Nanobody variants against the antibiotic biosynthesis monooxygenase of Legionella busanensis

Target sequence: MTLLHISLRDRRQSLILLTLSLTRGKRVNYPRLIFNESVREGNFMSKPYTVIVILEAKLGKESELESALKAVVEPSRLEKTCLEYRLHKSIENPAQFILFENWESREKHQEHFEKSYIIELGRKLESLLNKPYQAIFASELP

Starting nanobody: QVQLQESGGGLVQAGGSLRLSCAASGNEEDLLRMGWYRQAPGKEREFVAAISHGVFRFYADSVKGRFTISRDNAKNTVYLQMNSLKPEDTAVYYCASGWGTYWGQGTQVTVSS

Here is the predicted structure of the unmutated complex.
Amino acid sequence: MTLLHISLRDRRQSLILLTLSLTRGKRVNYPRLIFNESVREGNFMSKPYTVIVILEAKLGKESELESALKAVVEPSRLEKTCLEYRLHKSIENPAQFILFENWESREKHQEHFEKSYIIELGRKLESLLNKPYQAIFASELP
Amino acid sequence: QVQLQESGGGLVQAGGSLRLSCAASGNEEDLLRMGWYRQAPGKEREFVAAISHGVFRFYADSVKGRFTISRDNAKNTVYLQMNSLKPEDTAVYYCASGWGTYWGQGTQVTVSS
Repeated sequence: MTLLHISLRDRRQSLILLTLSLTRGKRVNYPRLIFNESVREGNFMSKPYTVIVILEAKLGKESELESALKAVVEPSRLEKTCLEYRLHKSIENPAQFILFENWESREKHQEHFEKSYIIELGRKLESLLNKPYQAIFASELP
Repeated sequence: QVQLQESGGGLVQAGGSLRLSCAASGNEEDLLRMGWYRQAPGKEREFVAAISHGVFRFYADSVKGRFTISRDNAKNTVYLQMNSLKPEDTAVYYCASGWGTYWGQGTQVTVSS
């Protein structure tokens, strides 16, 4: 039985898990032959592509930078391939802001830069940043 | 390993123009941001312009409106179009990538009065 084929019909993962209600104390691990997280090729979750961005506002531009960054948070979270998108303000440096992002892949993160709201952000950043932002790319460790 | 090679420097009269090129090769992540820095005699190296993901452009205040950064992604080549050049633009111009980790050898730009 091909788990991928079954998943196709029930892309409703919830549907599959219902099959049994489950369970009490039970047992509930469905047998590994239905879910084998380590060997299911069609459902191998690549580790998220993690991006950490550090931005520093020019003196006097801190509130404007904050507003420009806030404006892209919800649209980014609505992108289907964005797994996580969180904006932070540095506790120790009021000019510094940090984005923590997880994407399905590097390629999906690259597609993010084609969005109109990101292009618009880019125009605003030209006048708001004290220096070019920094970016760190990472894979999550088990 | 990133390799960066600048070209296009030279001597030009004030008010003139030059176009610098930086041909790059290396890991895709290390080439997502490319840019230009410059160092005049007796001064620290300073930021000039950068382009990230082909989309975000950044300029030092001293060059805004006069310099334009652009990138040809198919060739992994970044350009700096420098217009309305001034004697104070005289410097060695360095291509950089990897958020400032990798540097080229530099190309001299001299702007005479």

Every structure and effect reported here comes from a computed model of the complex, not from a measurement.

The first variant makes the change L32E in CDR1 (residues are numbered sequentially along each chain, not by an antibody scheme). The starting nanobody cannot be placed reliably on the target, so L32 has no contacts to describe. The predicted effect is positive. E32 forms a salt bridge with target R106 and a hydrogen bond with target Q110, two residues about a turn apart on a helix. A carboxylate can pair with both the arginine and the amide, which leucine cannot do, and this probably helps anchor the loop. L32E is kept, and this variant becomes the incumbent, the best design so far and the base for further changes.

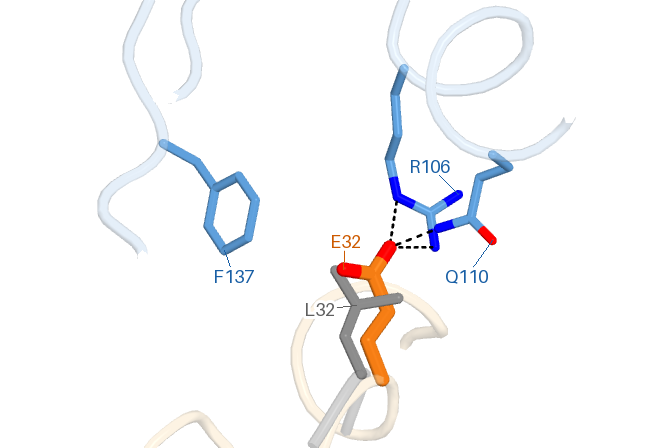
L32E beside target R106, Q110 and F137, with the old side chain in gray, the new one in orange and target residues in blue. In every panel, a dashed line is a polar contact in that particular model; the discussion ignores those that don't recur across predictions.

R57E reverses a charge in CDR2, where the arginine only grazes target E126. This has a negative predicted effect. E57 is just as marginal a contact, but the surroundings shift. Binder F58 trades target L129 for E126, binder D61 loses its salt bridge with target K58, and binder K64 rests against E126 without its former hydrogen bond to that residue's backbone. Binder E28 gains contact with target R106. Placing an acid near E126 may be unfavorable enough to disturb this edge of the interface. R57 stays.

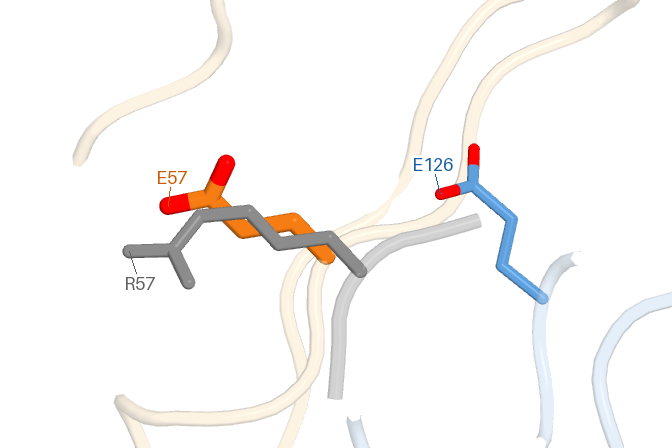
Close-up of R57E with target E126.

The next variant combines F56Y and F58S in CDR2. In the incumbent, F56 lies against a largely hydrophobic patch made of target F113, I118, G122, L125 and Y133, while F58 covers target L129, P132 and Y133. The predicted effect is strongly negative, and the model no longer settles on a binding mode. Serine gives up most of the nonpolar surface at position 58, and tyrosine adds a hydroxyl that may not fit at 56. Either could be responsible, and both changes are dropped.

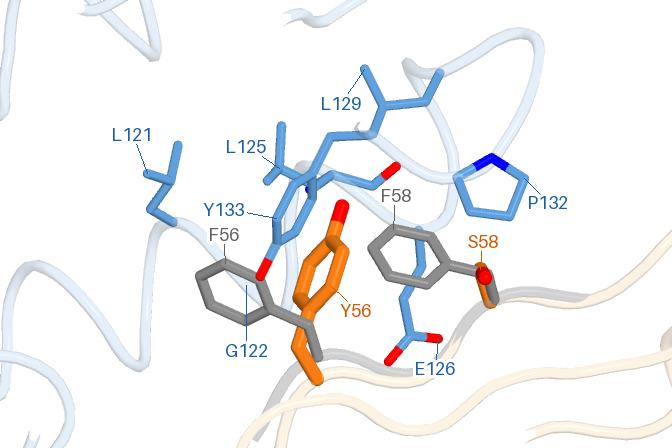
F56Y and F58S laid onto the earlier design's pose, with target L121, G122, L125, E126, L129, P132 and Y133.

H53W enlarges a CDR2 residue whose ring sits against target F113. Here the predicted effect is negative. The tryptophan reaches more of the target, touching H109, F113, Y133 and F137, and binder E28 picks up target R106. However, the hydrogen bond from binder E32 to target Q110 disappears, as do the salt bridge from binder D61 to target K58 and the hydrogen bond from binder K64 to the target E126 backbone. The larger ring seems to gain its contacts at the expense of polar pairings elsewhere. The incumbent keeps H53.

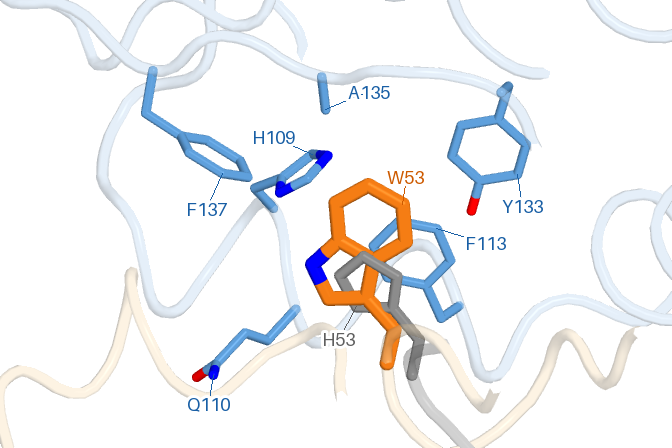
H53W among target H109, Q110, F113, Y133, A135 and F137.

H53T replaces the same histidine, the neighbor of target F113, with a short, branched side chain. A large negative effect is predicted, and the nanobody's placement becomes uncertain. Threonine probably cannot reproduce the contact that a flat ring makes with F113. Together with the tryptophan result, this suggests that the site suits a ring of modest size. The change is discarded.

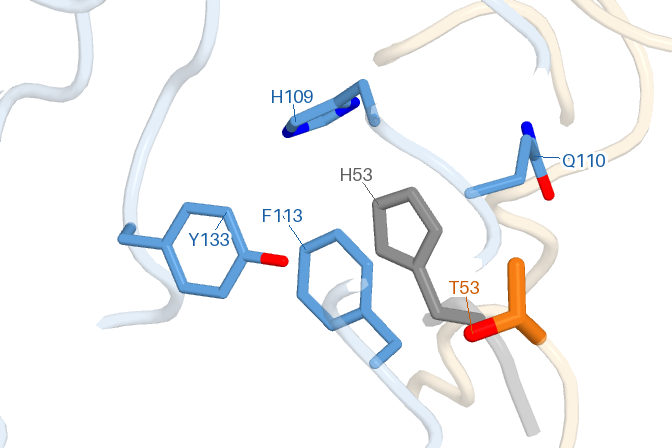
H53T overlaid on the earlier design's pose, with target H109, Q110, F113 and Y133.

In CDR1, E29F is paired with E32L, which restores the starting leucine. Beforehand, E29 leans on target R106, and E32 holds the salt bridge to R106 and the hydrogen bond to target Q110. For the pair, the predicted effect is negative. F29 touches target R106 and F137, while L32 simply rests against Q110. Losing the polar links at position 32 is a plausible cause, in keeping with the first variant, although this comparison cannot separate the two changes. Neither is kept.

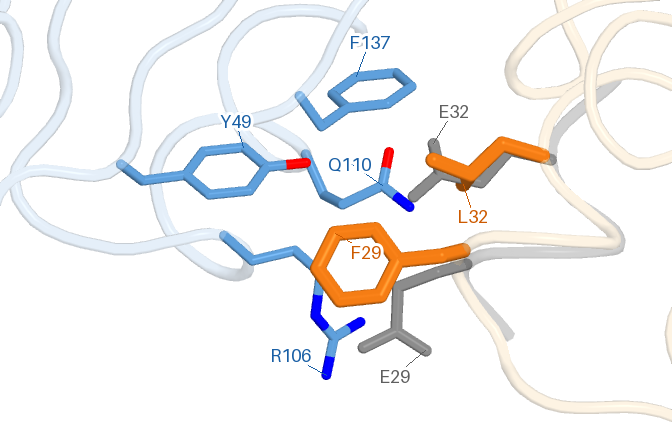
E29F and E32L shown with target Y49, R106, Q110 and F137.

F56G removes the CDR2 side chain that contacts target F113, I118, G122, L125 and Y133. The predicted effect is sharply negative, with no dependable model of the complex. Because this change is made alone, it shows that the prediction is sensitive to position 56 itself. Glycine would leave the patch uncovered and may also loosen the loop. The incumbent stands.

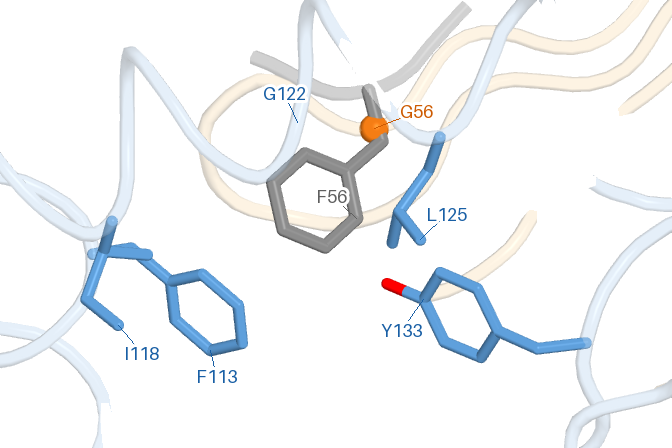
F56G with target F113, I118, G122, L125 and Y133.

H53M and F58I together exchange two CDR2 rings for aliphatic side chains. H53 adjoins target F113, and F58 lies over target L129, P132 and Y133. The result is a strongly negative predicted effect, and the model cannot dock the variant with confidence. Both replacements are hydrophobic, so nonpolar character alone appears insufficient for at least one of these sites, and ring shape may matter. The loss cannot be assigned to either change, and both are rejected.

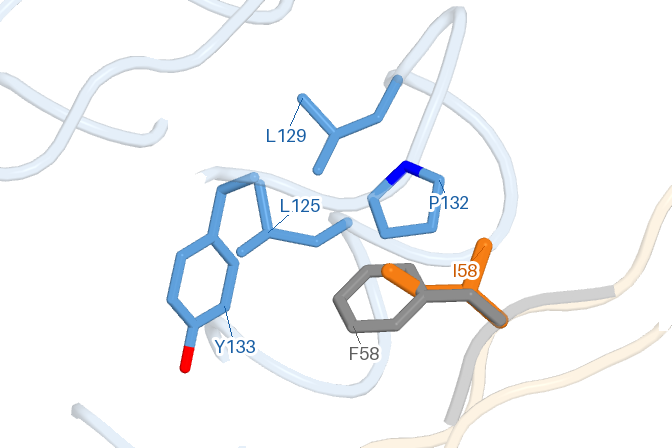
F58I laid onto the earlier design's pose, next to target L125, L129, P132 and Y133.

E32M puts a flexible, uncharged side chain in place of the CDR1 glutamate that pairs with target R106 and Q110. Its predicted effect is negative. M32 lies along target R106 and F137, and binder E29 gains a hydrogen bond to target Y49, but these apparently do not make up for the salt bridge and hydrogen bond given up. With both leucine and methionine faring worse than glutamate, the likely requirement here is a charged, hydrogen-bonding group. E32 is retained.

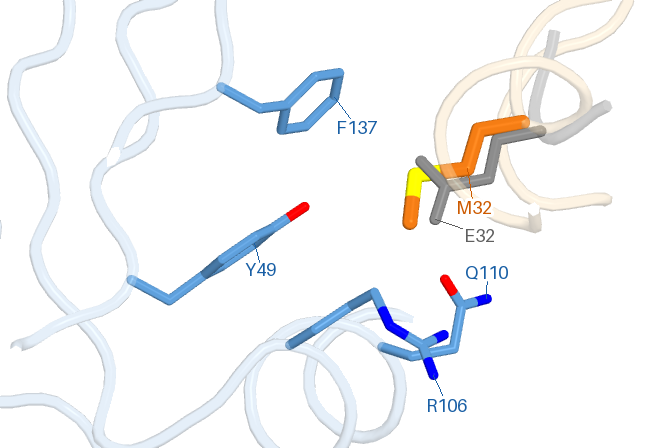
Close-up of E32M with target Y49, R106, Q110 and F137.

S52V and F56H are made together in CDR2. S52 only brushes target Y133, while F56 occupies the patch formed by target F113, I118, G122, L125 and Y133. The predicted effect comes out positive. V52 now sits against Y133. H56 keeps contact with F113, G122 and Y133 and adds hydrogen bonds to the I118 backbone and to Y133. Nearby, binder H53 gains target Y133 and binder F58 gains target L125, while binder E28 meets target R106. Two backbone hydrogen bonds are lost, from binder R33 to target Y133 and from binder K64 to target E126.

Histidine may suit this patch because it preserves a ring while engaging polar groups that phenylalanine cannot, and valine may fill space beside Y133. Neither change is tested alone, so the credit belongs to the pair. Both enter the new incumbent.

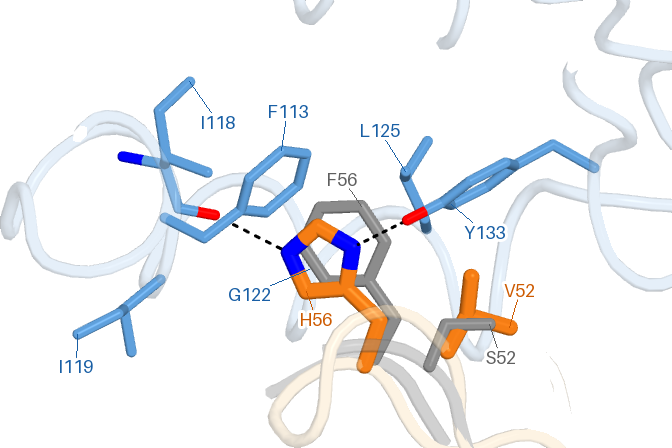
F56H and S52V with target F113, I118, I119, G122, L125 and Y133.

The next variant carries E28Q in CDR1 and F58D in CDR2. In the current incumbent, E28 lies against target R106 and forms a salt bridge with it, and F58 spans target L125, E126, L129, P132 and Y133. The predicted effect is heavily negative, leaving no trustworthy placement. Glutamine removes a charge pairing, while aspartate would put an acid on a mostly nonpolar surface near E126. Every variant that replaces F58 has lost its defined binding mode, which suggests the ring matters, but each also carries a second change. E28 and F58 both stay.

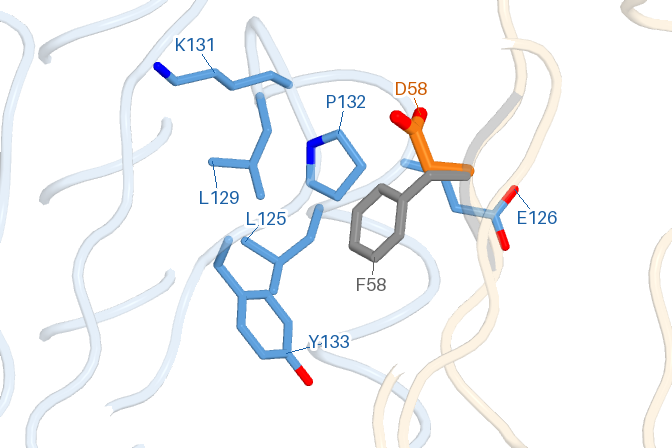
F58D overlaid on the earlier design's pose, with target L125, E126, L129, K131, P132 and Y133.

E29F is now tried alone. In this background, the CDR1 glutamate touches target R106 and F137 and has a salt bridge with R106. The predicted effect is essentially neutral. F29 contacts target Y49, R106 and F137, so added nonpolar contact may roughly offset the lost charge pair. The result also points toward E32L as the costly half of the earlier double change, although the backgrounds differ. The incumbent is unchanged.

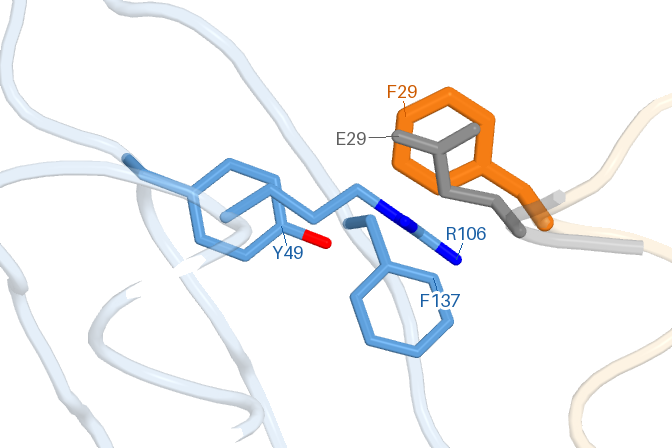
E29F beside target Y49, R106 and F137.

E29V places a smaller hydrophobic residue at the same position, again replacing a glutamate that touches target F137 and pairs with target R106. The model predicts a positive effect. V29 contacts only F137, so the gain does not come from touching more of the target. Binder E28 and E32 both still pair with R106, which may make a third acid dispensable. Removing the charge is unlikely to be the whole explanation, since phenylalanine does that without benefit, and the compact valine may simply fit better beside F137. E29V joins the incumbent.

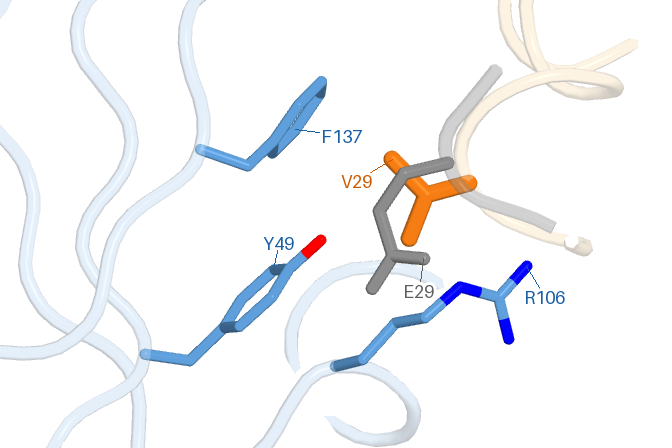
E29V beside target Y49, R106 and F137.

D30L changes the adjacent CDR1 residue, which has no consistent contact with the target. The predicted effect is negative. L30 makes no consistent contact either, although binder E32 and H53 both come to touch target F137. The contacts do not explain the loss, though an effect on loop shape is possible. D30 is kept.

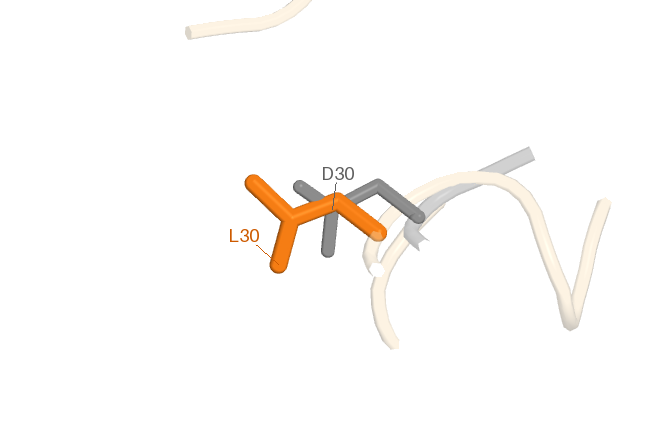
Close-up of D30L, with no target residue near enough to be drawn.

G100Q adds a polar side chain in CDR3, at a glycine that does not regularly touch the target. The predicted effect is negligible. Q100 also stays clear of the target, which probably explains why it makes so little difference. The change is not carried forward.

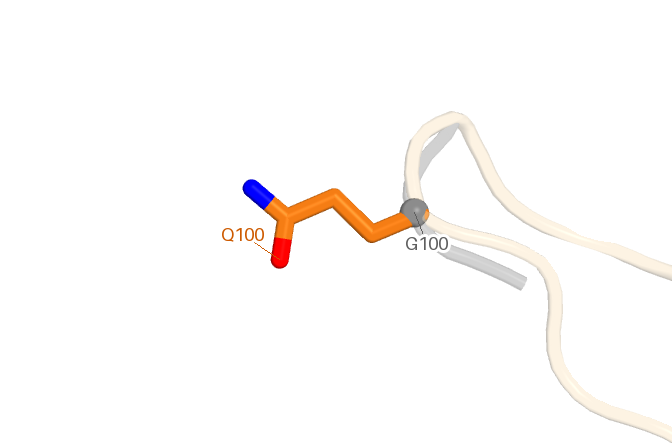
Close-up of G100Q, with no target residue close enough to show.

The best design overall carries E29V, L32E, S52V and F56H. It fares far better than the starting nanobody in the predictions, and its interface is modelled with confidence.

Final nanobody: QVQLQESGGGLVQAGGSLRLSCAASGNEVDLERMGWYRQAPGKEREFVAAIVHGVHRFYADSVKGRFTISRDNAKNTVYLQMNSLKPEDTAVYYCASGWGTYWGQGTQVTVSS

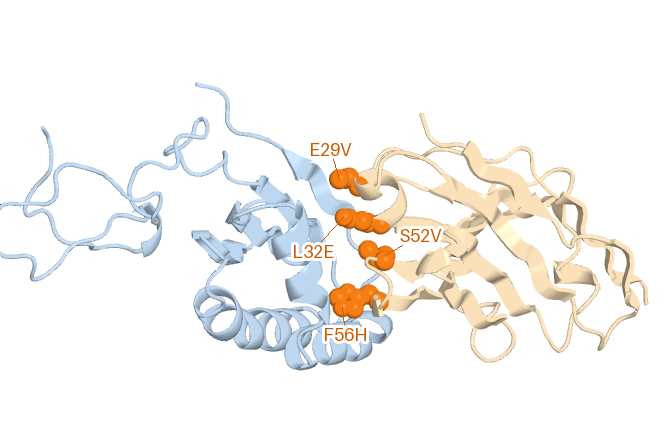
The whole final complex, with the target in pale blue, the binder in pale orange and the side chains that differ from the start as orange spheres.

On this target, the predictions favor acidic side chains facing R106 and a compact, ring-rich surface around F113 and Y133. In binder CDR1, position 32 does best as a glutamate that engages both target R106 and Q110. Binder E28 supplies another salt bridge to R106, and position 29 favors a small hydrophobic residue against target F137.

In binder CDR2, the favored set is valine at 52 against target Y133, histidine at 53 against target F113 and Y133, a hydrogen-bonding histidine at 56 reaching Y133 and the target I118 backbone, and phenylalanine at 58 across target L125, E126, L129, P132 and Y133. The support for V52 and H56 is joint, and that for E28 and F58 comes from contacts and double changes. Four unvaried binder residues also contribute in the model: R33 hydrogen bonds to target Q134, framework F47 touches target P132, V55 touches target F113, and W99 in CDR3 lies along target Y133, Q134, A135 and F137.

The predictions argue against hydrophobic replacements at binder position 32, a much larger or smaller residue at 53, glycine at 56, an acid at 57, leucine at 30 and, less certainly, losing the ring at 58. Extra contacts alone are a poor guide, especially when they displace the polar pairings with target R106 and Q110.